An aspartate, charged amid largely nonpolar neighbours, marks the helical site examined on a bacterial KTSC domain-containing protein. The binder was an antibody Fv. All structures and binding outcomes were computational predictions, and none was measured.

Target sequence: MYMNRIPVSSSNLASVGYDPGTQSLEVEFLHGGIYRYSGVPSSIYDGLMAADSHGTYFDRYVKKAGYSYQKIR

Starting design: VH: EVQLVQSGAEVKKPGASVKVSCKASGYTLTHDNIHWVRQAPGQGLEWIGGILTVDGTTKYRRKFQGRVTMTADTSTSTVYMELSSLRSEDTAVYYCTRLRVLQGHPVLAYWGQGTLVTVSS VL: DVQVTQSPSSLSASVGDRVTITCRSSQSISSSSYNNYFSWYLHKPGKAPQLLIYGVSNRASGVPDRFSGSGSGTDFTLTISSLQPEDFATYYCLQFTKKTKTFGQGTKVEIK

Co-folded model of the target and the binder:
């Protein structure tokens, strides 16, 4: 699987990537670490990338939503 | 295969309100970013605002603050835009559209068919 | 709010002509690290707007290669290399920022 992450302007997130085929969301944090979230609908990714605050949207709709995740770096 | 189907044309008098609906078919509106854009006769496209369907969070263009309200009913996969204190210059075709992100770029990719709102005395 | 100035407001052209439409934004767009994005739409009477170009220069699915986009900073261009009968429409640029989504005023492309 190939996933490009796009840099974002955020106080917490450095970059975000998404693979709709596997429904996988990758998030790189500014303070370190890259995490992969599983089973994330494309509509959540769309909302994250279009949000006024990427960090606030991520905390509310990805982190709080309880998706399985794994630190991958 | 997302389709956005809007409510029919409306004729209103100045000072009234109009509420336009936008129903998604082909999928369930759960975590979507729906926007509204209008076009007055002889004018260009104008963004009005948007709503996150998951919790109803809205953002409106400043020009419409205080006159526009957007809501979502996820149980019926429908979003609504209500515009109050109508004036003749609010005569327009109103579109709902779904924001998508293509290779990291947000776009307005799926559009409803439009709803003509006519404001006349 | 961000202002986007589109020119020309209208033009007359023949089938086969090269057409160039420009947009200038009051707020600079950076492709390297910011969530500022630029796209182009086609709009015909009685139909919904249609996405043509996203991310300055990427053609949307099904858009013919005669359509191309370019630009950076504050200046952006849509080019139709050889105008076809189905291309007579009004064209709009759109700038996404964190706070707003701002369309250009539109360019009506008419048959000469």
């Amino acid at each position: 699987m190939y996933m490009n992450r796009i840099p974002v302007s955020s106080s917490n997130l450095a970059s975000v990537g998404y693979d709709p085929g596997t429904q996988s969301l990758e998030v790189e944090f500014l303070h370190g670490g890259i995490y992969r979230y599983s089973g994330v609908p494309s509509s959540i990714y769309d909302g994250l990338m279009a949000a006024d605050s990427h960090g606030t949207y991520f905390d509310r709709y990805v982190k709080k939503a309880g998706y399985s995740y794994q630190k991958i770096r | 295969e997302v389709q956005l189907v809007q409510s029919g044309a409306e004729v209103k008098k100045p000072g009234a309100s109009v509420k336009v609906s936008c129903k998604a078919s082909g999928y369930t509106l759960t975590h979507d970013n729906i926007h509204w854009v209008r076009q007055a006769p002889g004018q260009g496209l104008e963004w009005i605002g948007g709503i996150l369907t998951v919790d109803g969070t809205t953002k409106y263009r400043r020009k419409f603050q205080g006159r526009v309200t957007m809501t979502a009913d996820t149980s019926t996969s429908t979003v609504y835009m209500e515009l109050s204190s109508l004036r003749s210059e609010d005569t327009a075709v109103y579109y709902c559209t779904r924001l998508r992100v293509l290779q990291g770029h947000p776009v307005l990719a799926y559009w409803g068919q439009g709803t003509l709102v006519t404001v006349s005395s | 709010d961000v202002q986007v100035t589109q020119s020309p407001s209208s033009l007359s052209a023949s089938v086969g002509d090269r057409v160039t439409i420009t947009c200038r934004s009051s707020q600079s767009i950076s492709s390297s690290s910011y969530n500022n994005y630029f796209s182009w739409y086609l709009h015909k009477p009685g139909k919904a707007p249609q996405l043509l170009i996203y991310g300055v220069s990427n053609r949307a699915s099904g858009v013919p290669d005669r359509f191309s986009g370019s630009g950076s900073g504050t200046d952006f261009t849509l080019t139709i290399s050889s105008l076809q009968p189905e291309d007579f429409a009004t064209y709009y640029c759109l700038q996404f920022t964190k706070k707003t989504k701002t369309f250009g005023q539109g360019t009506k492309v008419e048959i000469k």

Numbering is sequential along each chain. Binder residues are labelled VH or VL, and unlabelled residues belong to the target.

## Step 1: VH K59Q and Q103H

The VH K59Q/Q103H variant was predicted to be a weaker binder than the starting design, which remained the current lead. VH Lys59 in CDR-H2 had formed a salt bridge with Asp52, while VH Gln103 in CDR-H3 only grazed Ile6. The variant could not be placed reliably on the target. Removal of the positive charge was a plausible cause, although neither mutation was tested alone.

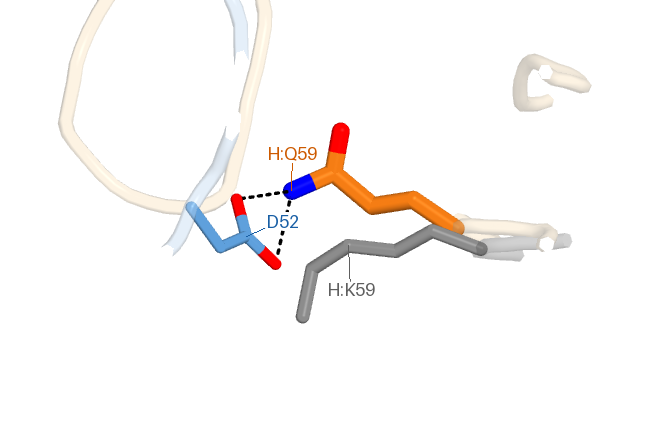
VH K59Q is shown beside Asp52, with the old side chain gray, the new one orange and the target residue blue. Dashes in these pictures mark polar contacts in a single prediction; only those that persist from model to model count as bonds in the text.

## Step 2: VH N33I and VL S33N

Introducing VH N33I and VL S33N greatly increased predicted affinity, and both were carried forward. In CDR-H1, VH Asn33 had brushed Ala50, and the isoleucine lightly touched Gly47 as well. In CDR-L1, VL Ser33 had grazed Val8, whereas the asparagine made no lasting contact. VL Lys98 in CDR-L3 moved its hydrogen bond from the backbone of Ser9 to that of Asp52. Isoleucine may have suited the small nonpolar patch, but these modest changes did not explain so large a gain.

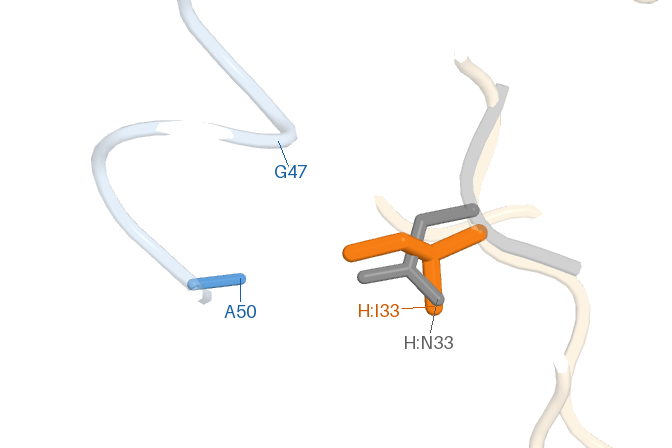
VH N33I is shown with Gly47 and Ala50.

## Step 3: VH I33W

In predicted binding, VH I33W was a step backward from the current lead and was discarded. Tryptophan rested firmly on Ala50, where isoleucine had made only light contact. VH Thr30 also gained a hydrogen bond to Ser43, and VH Asp55 settled against Tyr61. These added contacts did not account for the loss, although the bulky indole may have been hard to accommodate.

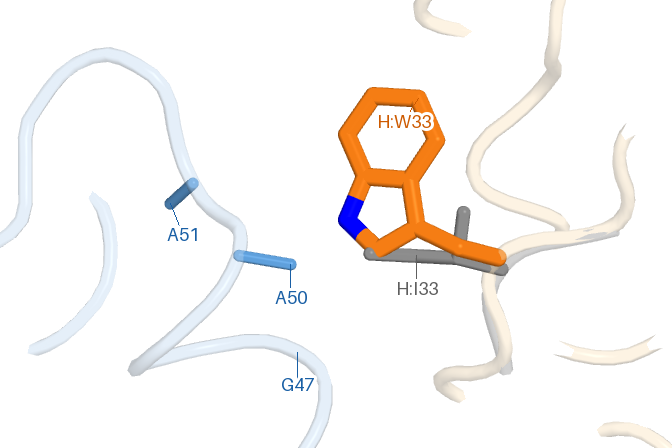
VH I33W is shown with Gly47, Ala50 and Ala51.

## Step 4: VH H31F and VL K98Y

With VH H31F and VL K98Y, the complex was expected to be less stable, and the pair was dropped. In CDR-H1, VH Phe31 kept the histidine's contacts with Ile44 and Tyr61 and added Ser43. VL Lys98 had lain against Asp52 and hydrogen bonded to its backbone, but tyrosine merely skimmed that residue. The lost bond was the likelier source of the decline.

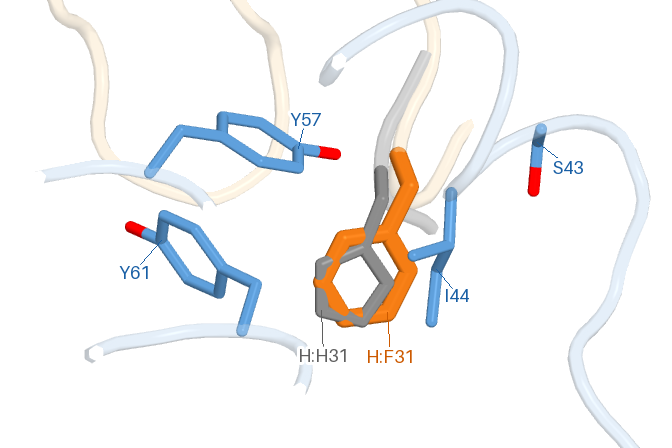
VH H31F is shown with Ser43, Ile44, Tyr57 and Tyr61.

## Step 5: VH V54L

The VH V54L variant was modelled as a weaker binder than the current lead and was not kept. Both side chains at this CDR-H2 position rested on Tyr61. With leucine, VH Leu52 and VH Asp55 gained contact with that ring while VH His31 lost it, suggesting that the longer side chain rearranged the packing unfavourably.

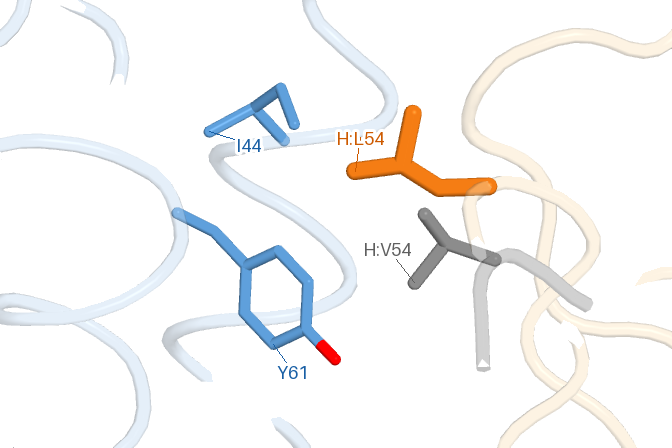
VH V54L is shown with Ile44 and Tyr61.

## Step 6: VH P106F

Introducing VH P106F increased computed affinity, and the variant became the current lead. VH Pro106 in CDR-H3 had made no consistent contact, whereas phenylalanine covered Met49 and Ala50, probably burying nonpolar surface. VH Leu99 gave up its contact with Ala50, and VL Tyr34 came to rest on Ile6. VL Lys98 exchanged its hydrogen bond to the Asp52 backbone for bonds to His54 and the Ala51 backbone.

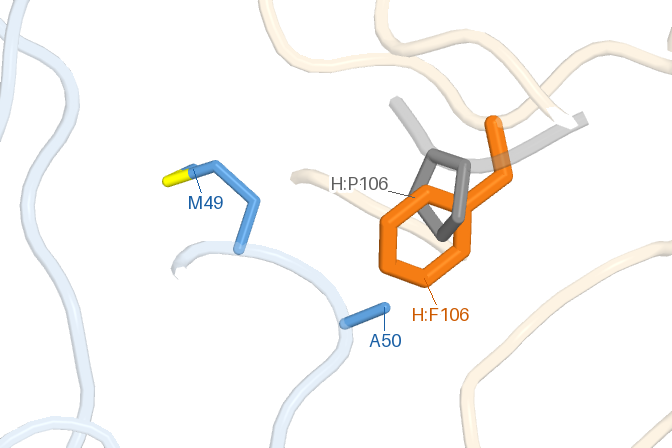
VH P106F is shown with Met49 and Ala50.

## Step 7: VH K59R and V101R

In predicted binding, VH K59R with V101R was a large setback, and the current lead stood. VH Lys59 had paired with Asp52. VH Val101 in CDR-H3 had nestled against Tyr45, Asp46 and Met49, with its backbone hydrogen bonded to Asp46. No dependable binding mode emerged for the variant. Because VH K59R preserved the charge, a long, charged side chain in the valine's largely nonpolar site was the more likely cause.

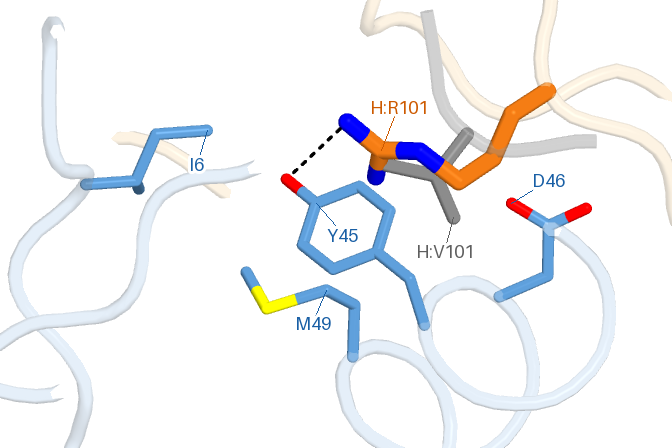
VH V101R is shown with Ile6, Tyr45, Asp46 and Met49.

## Step 8: VH F106D

With VH F106D, the complex was predicted to be less stable, so phenylalanine was retained. Its packing against Met49 and Ala50 shrank to a marginal contact with Ala50, and VL Lys98 lost its hydrogen bond to His54. A short, charged side chain appeared poorly matched to this hydrophobic patch.

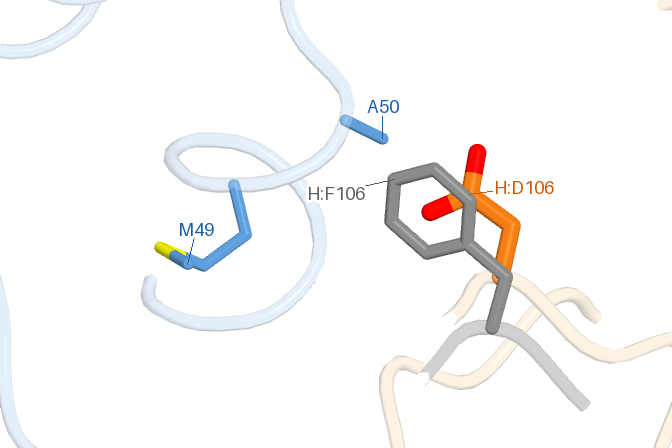
VH F106D is shown with Met49 and Ala50.

## Step 9: VH H31F and L52M

The VH H31F/L52M variant was predicted to be a stronger binder than the current lead and replaced it. VH Phe31 contacted Ser43, Ile44 and Tyr61, as the histidine had. In CDR-H2, VH Leu52 had scarcely reached Tyr57, whereas methionine lay against Gly47, Ala51 and Tyr57. VH Ile33 gained contact with Asp46, and VL Tyr34 lost contact with Pro7. The flexible methionine may have filled this shallow surface better, but its contribution was not isolated.

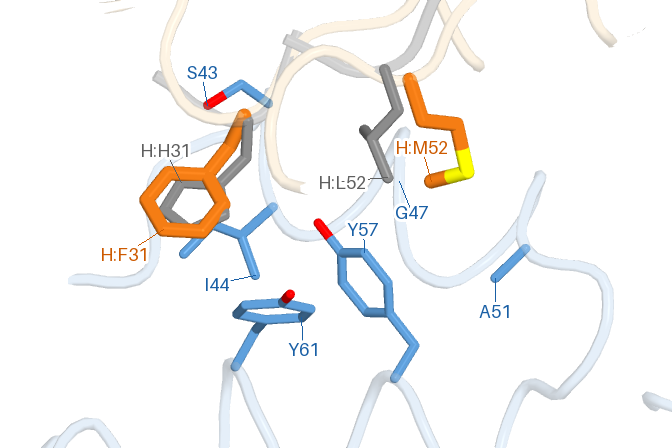
VH H31F and L52M are shown with Ser43, Ile44, Gly47, Ala51, Tyr57 and Tyr61.

## Step 10: VL N35R

Introducing VL N35R left predicted affinity essentially unchanged, and it was not adopted. VL Asn35 in CDR-L1 had no persistent partner, and arginine only brushed Ile6, whose side chain offered nothing to pair with a charge.

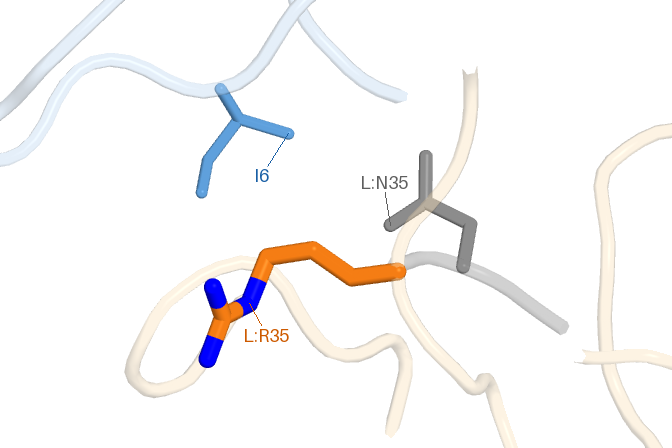
VL N35R is shown near Ile6, with the old binder laid onto the new pose.

## Step 11: VH F31I and I33A

In computed binding, VH F31I with I33A fell far behind the current lead and was rejected. VH Phe31 had covered Ser43, Ile44 and Tyr61, and VH Ile33 had pressed against Asp46 and Ala50. The variant's position on the target was uncertain. Shrinking both side chains probably removed too much CDR-H1 packing.

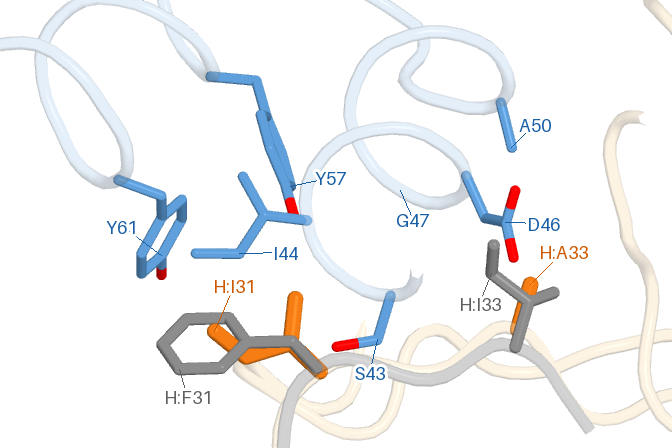
VH F31I and I33A are shown with residues including Ser43, Ile44, Asp46, Ala50 and Tyr61.

## Step 12: VH F31I and V101L

With VH F31I and V101L, the complex was expected to be less stable, and neither mutation was kept. VH Ile31 retained Ser43 and Ile44 but lost the phenylalanine's contact with Tyr61. VH Leu101 reproduced the valine's contacts with Tyr45, Asp46 and Met49, including the backbone hydrogen bond. Either the missing aromatic ring or the leucine's extra bulk could have been responsible.

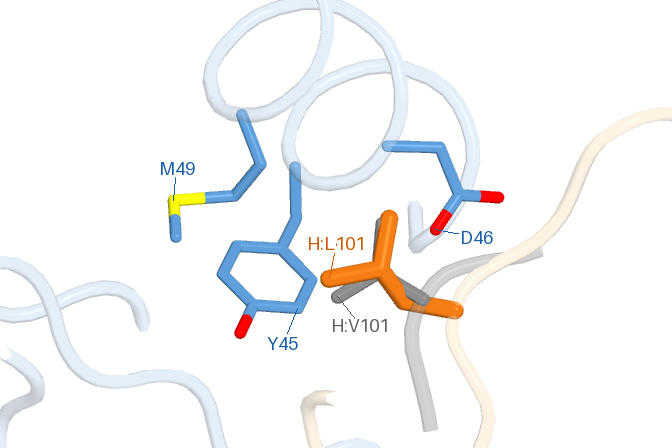
VH V101L is shown with Tyr45, Asp46 and Met49.

## Step 13: VH V54L and VL K98Y

The variant carrying VH V54L and VL K98Y was predicted to bind far more weakly than the current lead and was discarded. VH Leu54 stayed on Tyr61, but VH Phe31 lost that contact. VL Tyr98 only grazed Ala50 and Ala51, forfeiting the lysine's hydrogen bonds to His54 and the Ala51 backbone. The disturbances resembled those of steps 4 and 5 and may have compounded each other.

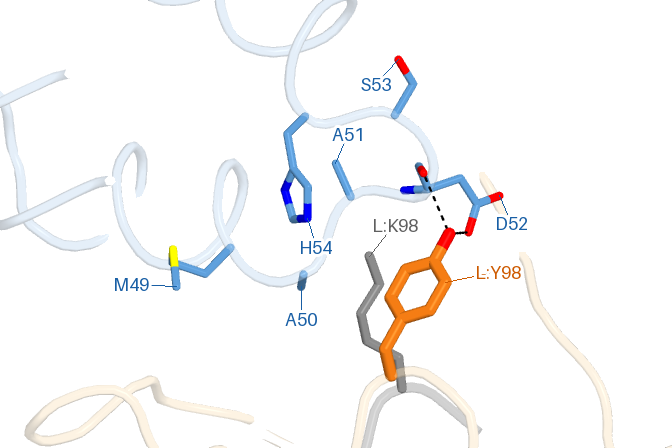
VL K98Y is shown with the stretch from Met49 to His54.

## Step 14: VH F31W and D32S

Introducing VH F31W and D32S left modelled affinity about the same, so the current lead was retained. VH Trp31 kept Ser43 and Ile44 but not Tyr61, and VH Ser32 lost the aspartate's faint contact with Ser43. This suggested that an aromatic ring at VH position 31 mattered more than the Tyr61 contact itself, although the second mutation could have masked a cost.

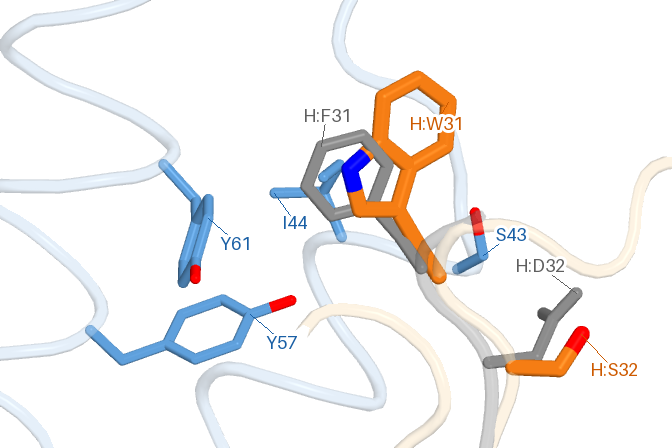
VH F31W and D32S are shown with Ser43, Ile44, Tyr57 and Tyr61.

## Step 15: VH R100W

In predicted binding, VH R100W was a large step backward and was rejected. VH Arg100 in CDR-H3 had formed a salt bridge with Asp46, whereas the neutral tryptophan made only glancing contact with Ser42 and Asp46. VH Arg98 formed a new salt bridge to Asp46, which apparently could not compensate.

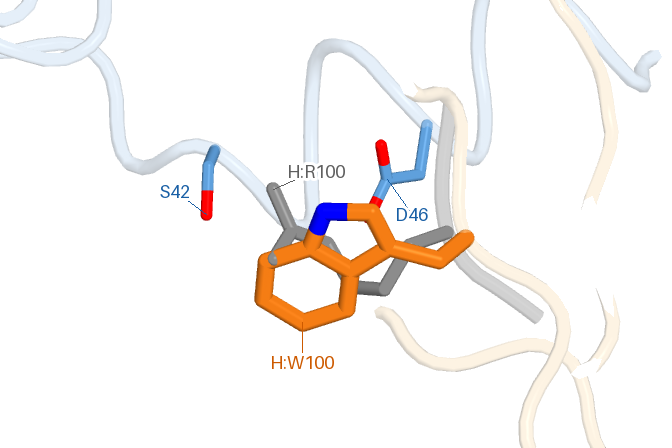
VH R100W is shown with Ser42 and Asp46.

## Step 16: VH V54F and R100D

With VH V54F and R100D, the complex was predicted to be far less stable, and the pair was dropped. VH Val54 had rested on Tyr61 and VH Arg100 had paired with Asp46, but the variant yielded no trustworthy arrangement. Repulsion between the new aspartate and Asp46 was a likely cause, possibly joined by crowding at Tyr61.

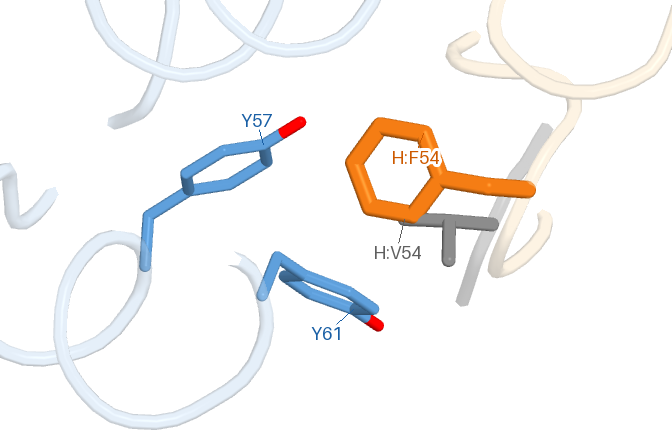
VH V54F is shown with Tyr57 and Tyr61.

## Final design and target preferences

The best design arose in step 9 and carried VH H31F, N33I, L52M and P106F with VL S33N. It was predicted to bind far better than the starting design, and its interface was modelled with confidence.

Final sequence: VH: EVQLVQSGAEVKKPGASVKVSCKASGYTLTFDIIHWVRQAPGQGLEWIGGIMTVDGTTKYRRKFQGRVTMTADTSTSTVYMELSSLRSEDTAVYYCTRLRVLQGHFVLAYWGQGTLVTVSS VL: DVQVTQSPSSLSASVGDRVTITCRSSQSISSSNYNNYFSWYLHKPGKAPQLLIYGVSNRASGVPDRFSGSGSGTDFTLTISSLQPEDFATYYCLQFTKKTKTFGQGTKVEIK

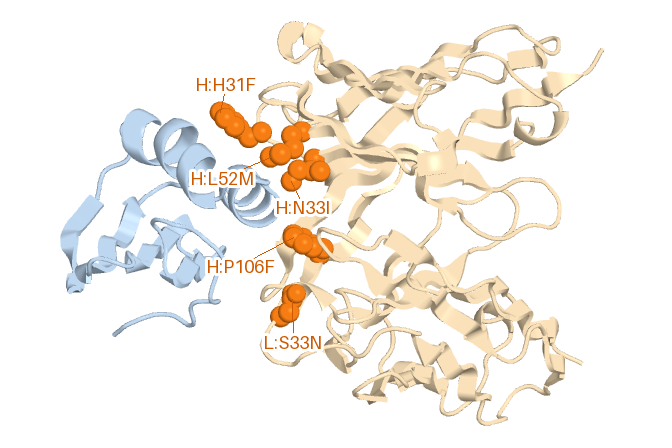
The final complex is shown with the target pale blue, the binder pale orange and side chains that differ from the start as orange spheres.

The predictions favoured nonpolar coverage of the helical face: VH Phe106 on Met49 and Ala50, VH Ile33 on Asp46 and Ala50, and the flexible VH Met52 across Gly47, Ala51 and Tyr57. They also favoured a compact VH Val54 against Tyr61 and, less certainly, an aromatic residue at VH position 31 over Ser43 and Ile44 and a compact VH Val101 beside Tyr45 and Met49.

For the polar contacts, the predictions favoured positively charged side chains. The clearest was VH Arg100 opposite Asp46, while paired mutations supported VH Lys59 at Asp52 and VL Lys98 at His54 and the Ala51 backbone. They argued against replacing these residues with neutral or acidic ones, placing charge against Met49, or adding bulk beyond isoleucine at VH position 33 or valine at VH position 54, even where that bulk created new contacts.